# Reading a Nanobody Interface on a Phasin Helix Surface

## The two chains and the site

The target is a phasin family protein from Hyphomicrobiales, and the chain used here may be one domain of it. Phasins are best known as proteins that coat the storage-polyester granules of bacteria.

Target sequence: MAYGKLSENGLKTAIDQTKEAIQRGHDLLKTVAEKPTTKGLELVAASTPLLIEKLEQDLAKLEKALEKKSKA

The binder is a nanobody, a single antibody domain that reaches its target mainly through three loops.

Starting binder sequence: QVQLVESGGGLVQAGGSLRLSCAASGFTLSDYVAYWYRQAPGKEREWVAAISSSGRTIRYADSVKGRFTISRDNAKNTVYLQMNSLKPEDTAVYYCNVLSVDGSGGFPNYWGQGTQVTVSA

Modelled complex:
């Protein structure tokens, strides 16, 4: 995703949304760990950490892009 | 157009090996978590393996741990499944699936058409 086209406020919004998505991923992992496991929940438990990793990579790129715009 | 295409399936004797490939066109796999699933006749589709977009994090279903290896080559836009020590119970159609997520709540996702793996006793 090309973050250089977003305004400073656009980057701040994307950062907030991404942080919220990461938190939802962590909350889901907590819920799955507290419930009886089925095959459907096994996939969620396996998949959610990988999706969180992707979101964390996005967050790092967004924060770098915001830093560049704030210094300009 | 957007497409995922699996290849590398076939007939193999028990104890043998196969390597499946999943090639993407029309989009870039480096933004996607990748999965292999399989479906045997008369059974529900089941998850086999998952690999993160960077390739750093990998997960396997218990039934294939130690025998199957998922990998990716993002420069070639391709995901692989190396299957060793194959058993008749591994006989299935194998599907490639990729999934992403963004902060706005989208979950873009694509499936391949499947490739048949048949393991004879």
């Amino acid at each position: 995703m090309a973050y250089g086209k977003l305004s400073e406020n656009g980057l701040k919004t994307a950062i907030d949304q991404t942080k919220e998505a990461i938190q939802r991923g962590h909350d889901l992992l907590k819920t799955v760990a507290e419930k009886p496991t089925t095959k459907g929940l096994e996939l969620v438990a396996a998949s959610t950490p990988l999706l969180i990793e992707k979101l964390e990579q996005d967050l790092a790129k967004l924060e770098k892009a915001l830093e560049k715009k704030s210094k300009a | 157009q957007v497409q995922l295409v699996e290849s590398g399936g076939g007939l193999v004797q028990a104890g043998g090996s196969l390597r499946l490939s999943c090639a993407a066109s029309g989009f870039t796999l480096s933004d996607y978590v990748a999965y292999w699933y399989r479906q045997a006749p008369g059974k529900e589709r089941e998850w086999v393996a998952a690999i993160s977009s960077s390739g750093r994090t990998i997960r396997y279903a218990d039934s294939v741990k130690g025998r199957f290896t998922i990998s990716r080559d993002n420069a070639k836009n391709t995901v692989y499944l190396q299957m060793n020590s194959l058993k008749p119970e591994d006989t299935a159609v194998y599907y490639c699936n990729v999934l992403s997520v963004d902060g706005s709540g989208g979950f873009p996702n694509y499936w391949g058409q499947g490739t048949q793996v048949t393991v004879s006793a």

Residues are numbered sequentially along each chain as shown, not by an antibody scheme. Every structure and every outcome below is computed; none is a laboratory measurement.

The site lies on helical parts of the target. Its core is a greasy strip, Leu43, Ala46, Leu50, Leu51 and Leu55, edged by polar and charged residues: Glu42, Ser47, Glu53, Lys54 and Gln57. In the starting model, the binder's first loop sets Val33 on Leu50 and Leu51, and Tyr35 on Leu43 and Ser47, with a hydrogen bond to Ser47. In the second loop, Ser52, Ser54 and Thr57 all hydrogen-bond to Glu53, while Ser53 bonds to Gln57. In the third loop, Leu99 and Val101 cover Leu51, and Val101 also reaches Leu55 and bonds through its backbone to Lys54. The framework residues Tyr37 and Trp47 lean on the Leu43 end.

Each variant below is compared with the parent, meaning the best design so far.

## The second and third loops

The first variant combines Arg56 to Gly, Asp102 to Glu and Gly103 to Tyr. By prediction, this set appears to compromise binding severely, so the parent stays. In the parent, Arg56 lightly touches the target's Glu53, Asp102 grazes Leu55, and Gly103 sits lightly against Gln17, Thr18, Ala21, Arg24 and Leu55. The variant's own model is too uncertain to read. Bulky Tyr103 may crowd a place where glycine fits, but the three changes cannot be separated.

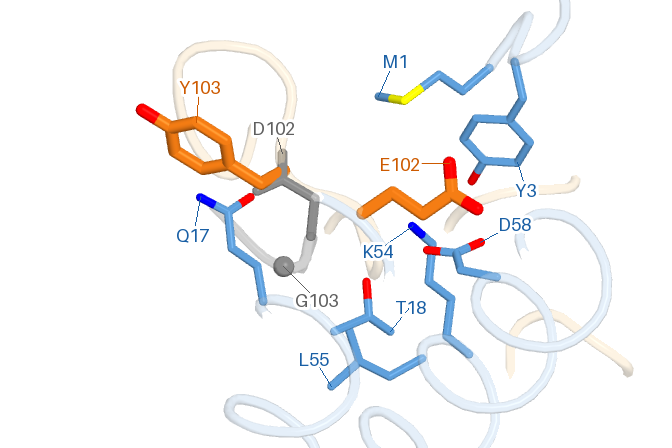
Gly103 to Tyr and Asp102 to Glu, laid onto the parent's pose near target residues Met1, Tyr3, Gln17, Thr18, Lys54, Leu55 and Asp58, with the old side chains gray, the new ones orange and the target's residues blue. Throughout, dashed lines are the polar contacts of just the one model drawn; the description keeps to bonds found in a majority of the models.

The next variant carries one substitution, Thr57 to Met, in the second loop. Of the two, the predicted better binder is the parent, by a wide margin, and it is kept. Thr57 rests on the target's Leu50 and hydrogen-bonds to Glu53. Methionine is greasy enough for Leu50 but cannot replace the side-chain hydrogen bond, which may be part of the cost. No dependable new contacts are modelled.

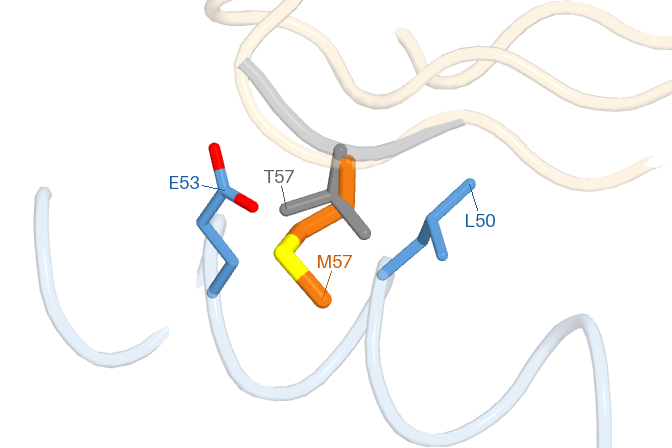
Thr57 to Met, laid onto the parent's pose near target residues Leu50 and Glu53.

Three substitutions follow together: Ala34 to Gly, Thr57 to Ile and Leu99 to Val. In this variant, the predicted bond with the target is far weaker than in the parent, which remains in place. Ala34 has no steady contact to lose. Thr57 holds Leu50 and Glu53, and Leu99 covers Leu51. Isoleucine gives up the hydrogen bond, and valine is smaller than leucine; either could contribute, though the model offers no reliable interface and the set does not assign blame.

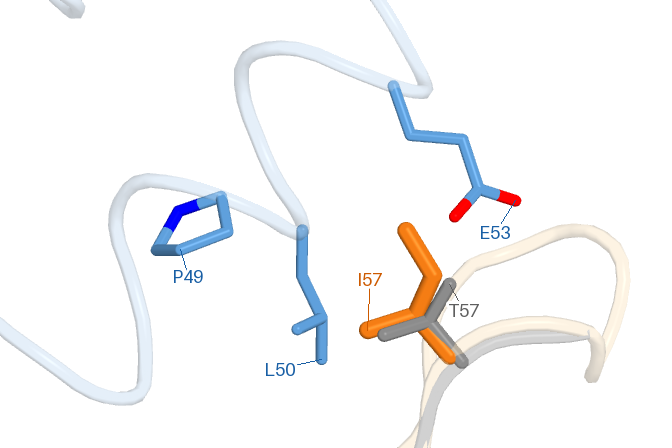
Thr57 to Ile, laid onto the parent's pose near target residues Pro49, Leu50 and Glu53.

## The tip of the third loop

The next variant changes Gly103 to Leu alone. Binding appears to be compromised in the prediction, plainly though not drastically, and the parent stays. Gly103 has only light contacts, with the target's Gln17, Thr18, Ala21, Arg24 and Leu55. Much of that neighbourhood is polar, so a greasy side chain may be poorly matched there. The variant's contacts are not modelled firmly enough to test the idea.

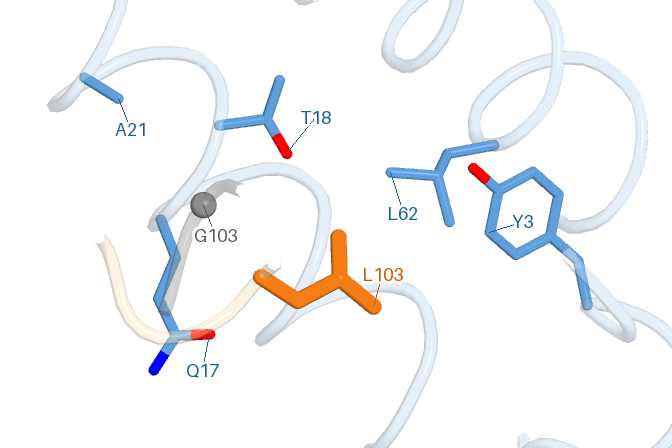
Gly103 to Leu, near target residues Tyr3, Gln17, Thr18, Ala21 and Leu62.

Two substitutions come next, Ser100 to Thr and Gly103 to Gln. Of the two designs, the predicted better binder is the variant, and it becomes the new parent. Thr100 touches the target's Lys54 as lightly as Ser100 did. Gln103 gains a hydrogen bond to Tyr3, while Val101 loses its backbone bond to Lys54. A polar side chain able to hydrogen-bond may suit position 103 here, but the pair is tested only together.

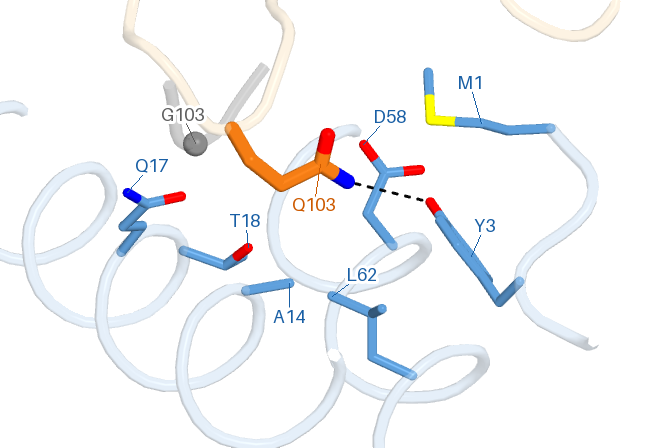
Gly103 to Gln, near target residues Met1, Tyr3, Ala14, Gln17, Thr18, Asp58 and Leu62.

## The first loop and its neighbours

The next variant combines Asp31 to Gln, Val33 to Ser and Thr57 to Val. Its predicted bond with the target is far weaker than the parent's, and the parent is retained. Asp31 lies near the target's Lys54 and Lys61, Val33 packs against Leu50 and Leu51, and Thr57 contacts Leu50 and Glu53. The set removes a negative charge near two lysines and a greasy side chain from a greasy patch. Both are plausible costs, but neither is isolated, and the new interface is unresolved.

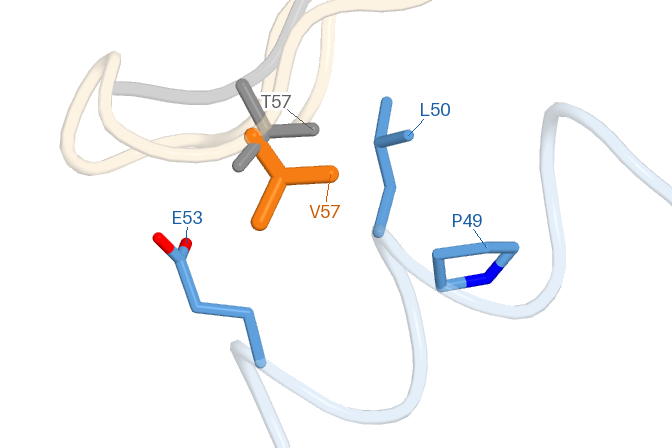
Thr57 to Val, near target residues Pro49, Leu50 and Glu53.

Tyr35 to Phe and Ser52 to Asp are then made together. The prediction is that they severely compromise binding, so neither is carried forward. Tyr35 sits on the target's Leu43 and Ser47 and hydrogen-bonds to Ser47; Ser52 sits on Leu50 and bonds to Glu53. Aspartate would bring a negative charge towards Glu53, a likely repulsion. Phenylalanine lacks the hydroxyl that tyrosine offers Ser47. The model does not settle on a new set of contacts.

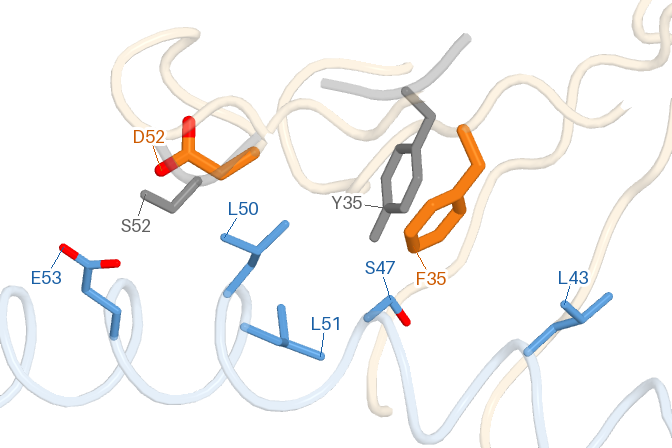
Tyr35 to Phe and Ser52 to Asp, near target residues Leu43, Ser47, Leu50, Leu51 and Glu53.

## Leu99 and the second loop

Leu99 to Phe is tested alone. Of the two, the predicted better binder is the parent, by a large margin, and it stays. Leu99 packs on the target's Leu51. Phenylalanine is also greasy, so polarity is not the issue; its larger ring may not fit the space leucine fills. The variant's interface is too poorly defined to confirm this.

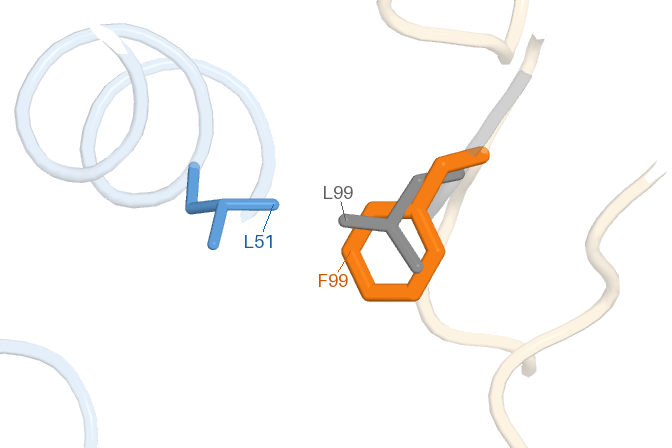
Leu99 to Phe, near target residue Leu51.

The next substitution is Ser53 to Met. The modelled bond with the target is far weaker than in the parent, which is kept. Ser53 makes a hydrogen bond to the target's Gln57. Methionine's side chain cannot replace it and sets a greasy group beside a polar one, a probable mismatch. No trustworthy contacts are modelled for Met53.

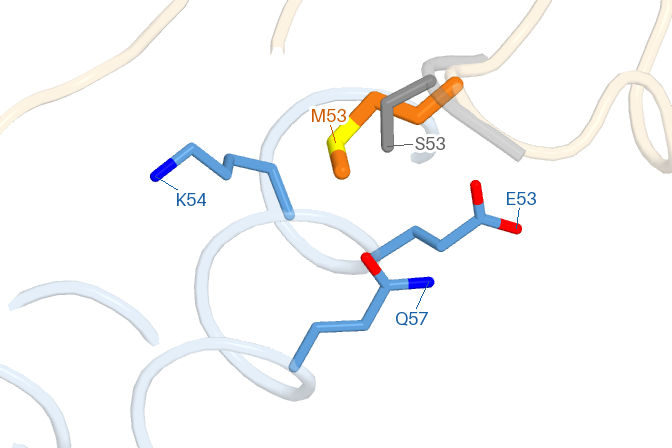
Ser53 to Met, near target residues Glu53, Lys54 and Gln57.

Thr57 to Ser and Leu99 to Tyr come as a pair. Together they appear, by prediction, to compromise binding badly, and the parent is unchanged. Ser57 could still hydrogen-bond to the target's Glu53 but has less carbon to lay on Leu50. Tyr99 would put a large, partly polar ring where Leu99 meets Leu51. Either change could matter, and the uncertain model does not choose between them.

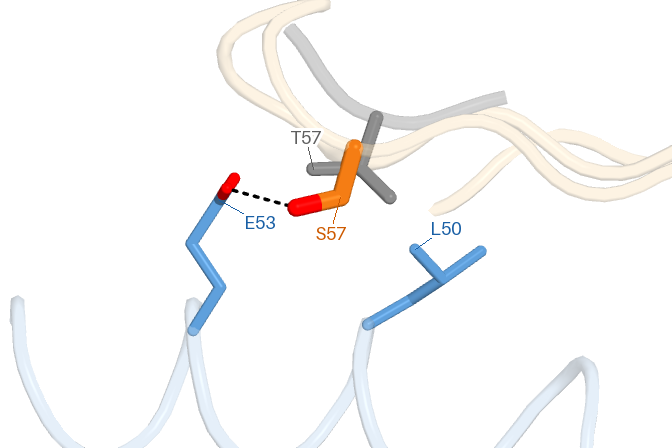
Thr57 to Ser, near target residues Leu50 and Glu53.

Ile51 to Phe is another single change in the second loop. Of the two, the parent is again the predicted better binder, by a plain margin, and it remains. Residue 51 touches the target's Leu50 only lightly, before and after. The visible change is elsewhere: Tyr35 loses its packing on Leu43. The larger Phe51 may disturb its neighbours while gaining nothing itself.

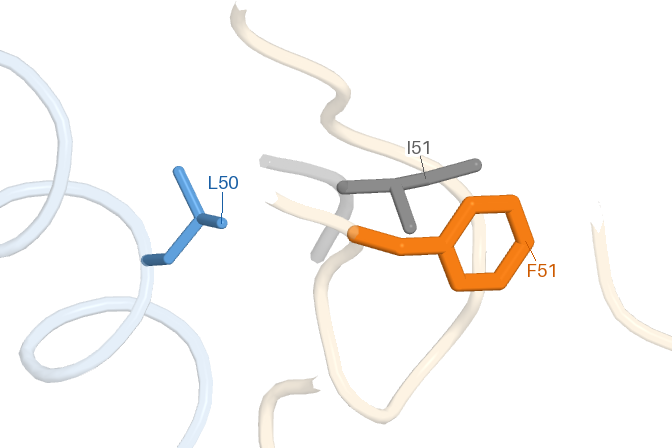
Ile51 to Phe, near target residue Leu50.

Ser54 to Met follows. The predicted bond with the target is about as strong as in the parent, and the substitution is not carried forward. Ser54's hydrogen bond to the target's Glu53 disappears, as does a salt bridge from the binder's Arg56 to Glu53; Met54 only grazes Gln57. These losses would suggest a weaker design, so the contacts do not explain the even result.

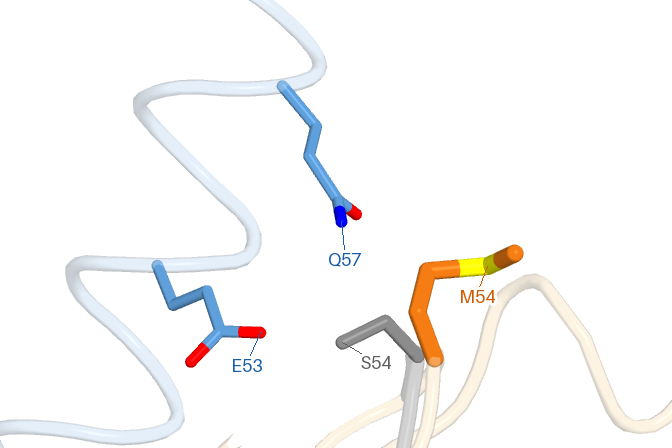
Ser54 to Met, near target residues Glu53 and Gln57.

## Tyr35 and Thr57

Tyr35 to Phe now appears without a partner. Binding appears to be compromised in the prediction, plainly, and the parent stays. Phe35 still packs on the target's Leu43 and Ser47, but the hydrogen bond to Ser47 is gone. Since the aromatic contact survives, the missing hydroxyl is the likeliest reason for the drop.

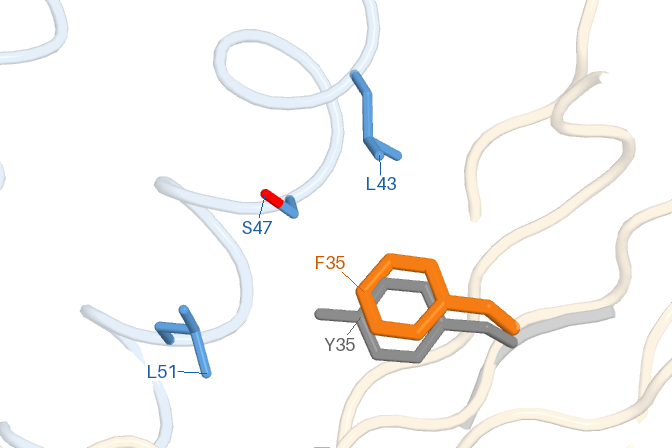
Tyr35 to Phe, near target residues Leu43, Ser47 and Leu51.

Thr57 to Leu is also made alone. Of the two, the predicted better binder is the variant, and it becomes the new parent. The hydrogen bond to the target's Glu53 is lost, while Leu57 packs on both Leu50 and Glu53. Greater greasy contact may repay the lost bond. That cannot be a general rule for greasy residues here, because methionine at the same position fares very badly, a contrast the contacts leave unexplained.

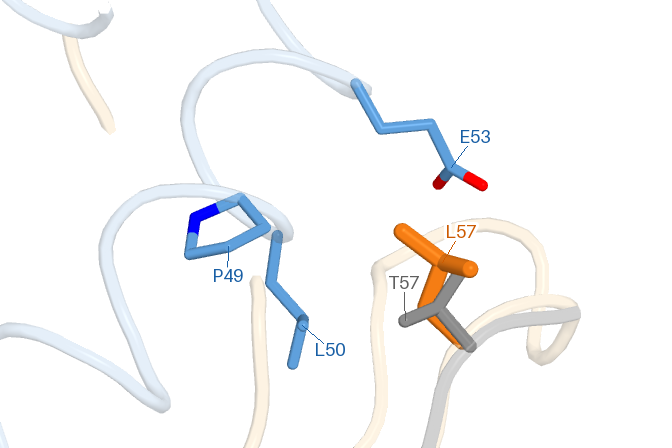
Thr57 to Leu, near target residues Pro49, Leu50 and Glu53.

## The far side of the third loop

The next variant pairs Ser104 to Asp with Pro108 to Glu. Its predicted bond with the target is about as strong as the parent's, and the parent is kept. Neither position has a steady target contact before or after. Around them, Val101 gains packing on the target's Leu51 and a backbone hydrogen bond to Lys54, while Phe107 loses its packing on Leu51. These shifts may roughly cancel.

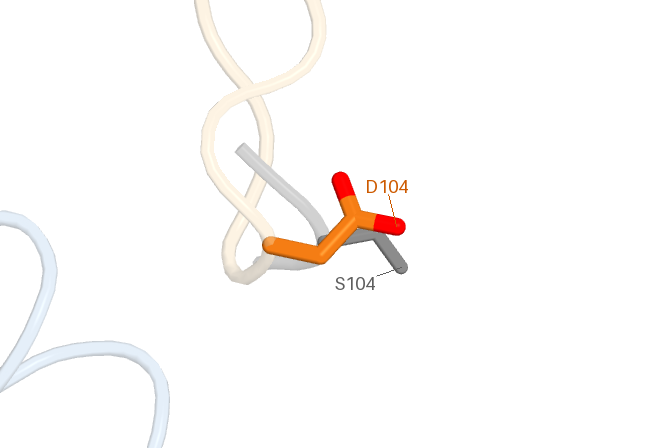
Ser104 to Asp, with no target residue close enough to be drawn.

Gln103 to Gly and Ser104 to Asp are combined next. The pair appears, by prediction, to compromise binding plainly, and the parent stays. Gln103 has light contacts with the target's Met1, Tyr3, Ala14, Gln17, Thr18 and Leu62; Gly103 keeps only a light touch on Gln17. Losing that reach may matter. Asp104 touches nothing steadily, but its share is not isolated.

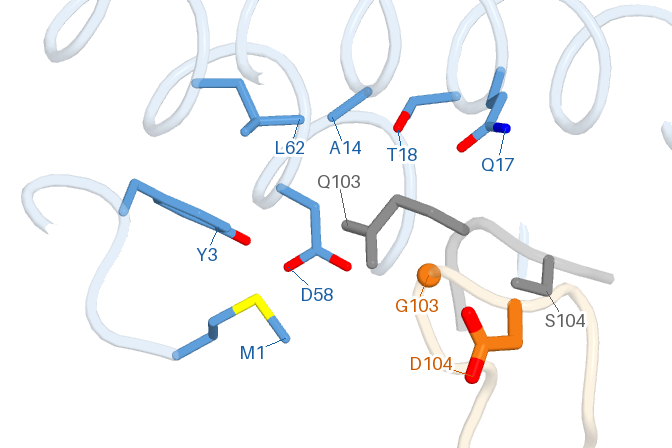
Gln103 to Gly and Ser104 to Asp, near target residues Met1, Tyr3, Ala14, Gln17, Thr18, Asp58 and Leu62.

Another variant combines Ser54 to Thr, Gln103 to Gly and Pro108 to Glu. Of the two, the predicted better binder is the variant, and it becomes the parent. Thr54 keeps the hydrogen bond to the target's Glu53 and adds packing on Glu53 and Gln57. Gly103 returns to light contacts with Gln17, Thr18, Ala21, Arg24 and Leu55, and Glu108 has no steady contact. Elsewhere, Leu57 gains Pro49, Thr100 gains a hydrogen bond to Lys54, and Val101 packs on Leu51; Ser53's bond to Gln57 and Phe107's packing on Leu51 are lost. Threonine's extra methyl group may help at position 54, but the credit belongs to the set.

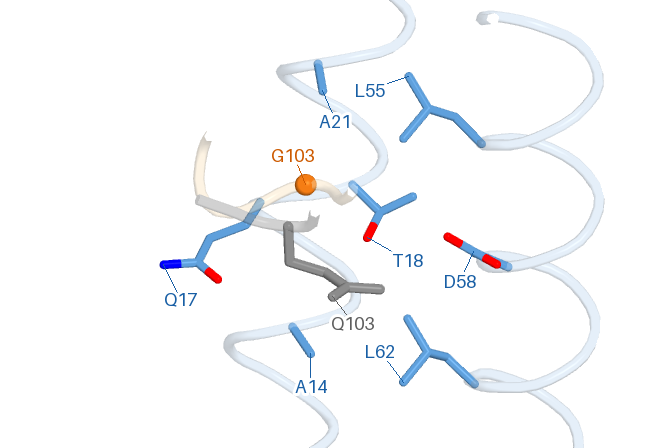
Gln103 to Gly, near target residues Ala14, Gln17, Thr18, Ala21, Leu55, Asp58 and Leu62.

## The complete interface

This last variant is the overall best, and it is predicted to bind far better than the starting design. It differs from the start by Thr54, Leu57, Thr100 and Glu108; position 103 is glycine again.

Final binder sequence: QVQLVESGGGLVQAGGSLRLSCAASGFTLSDYVAYWYRQAPGKEREWVAAISSTGRLIRYADSVKGRFTISRDNAKNTVYLQMNSLKPEDTAVYYCNVLTVDGSGGFENYWGQGTQVTVSA

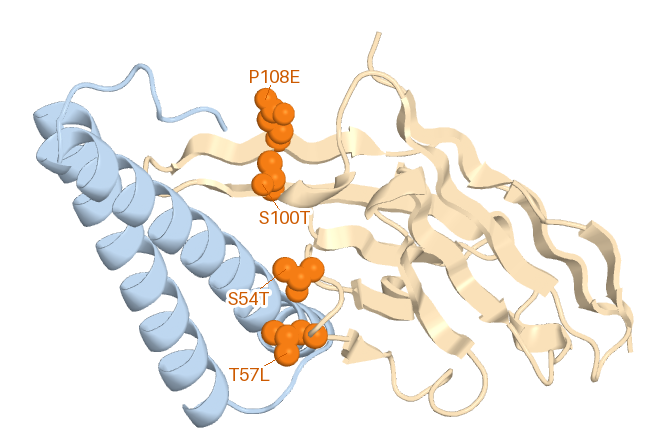
The whole final complex, with the target pale blue, the binder pale orange, and the side chains that differ from the start shown as orange spheres.

## What this target wants from a binder

The predictions favor a greasy centre with a polar rim. Against the target's Leu50 and Leu51, the final model places Val33, Leu57 and Leu99, with Val101 on Leu51 and Leu55. Leucine is the favored residue at 99: phenylalanine alone fares far worse, and valine and tyrosine appear only in failing combinations. At 57, leucine is favored over threonine, and methionine is strongly disfavored; isoleucine, valine and serine also do poorly, but always with partners.

Around that centre, the predictions favor matched polar groups. Tyr35 is worth keeping for both its ring and its hydrogen bond to Ser47. Ser52 and Thr54 bond to Glu53, and small hydroxyl side chains suit both places, although methionine at 54 costs nothing overall. An acidic residue at 52 looks risky beside Glu53, though it is tested only with a second change. Asp31 pairs with Lys61 in the final model, and Thr100 with Lys54. Serine at 53 is favored over methionine, even though its bond to Gln57 is absent at the end.

Position 103 depends on its surroundings. Leucine there is disfavored and tyrosine looks doubtful, while glutamine and glycine each appear in improved designs. One weakness remains in the final model: the binder's Asp62 sits close to the target's Glu42, and like charges repel, so an acidic residue facing that spot is something to avoid.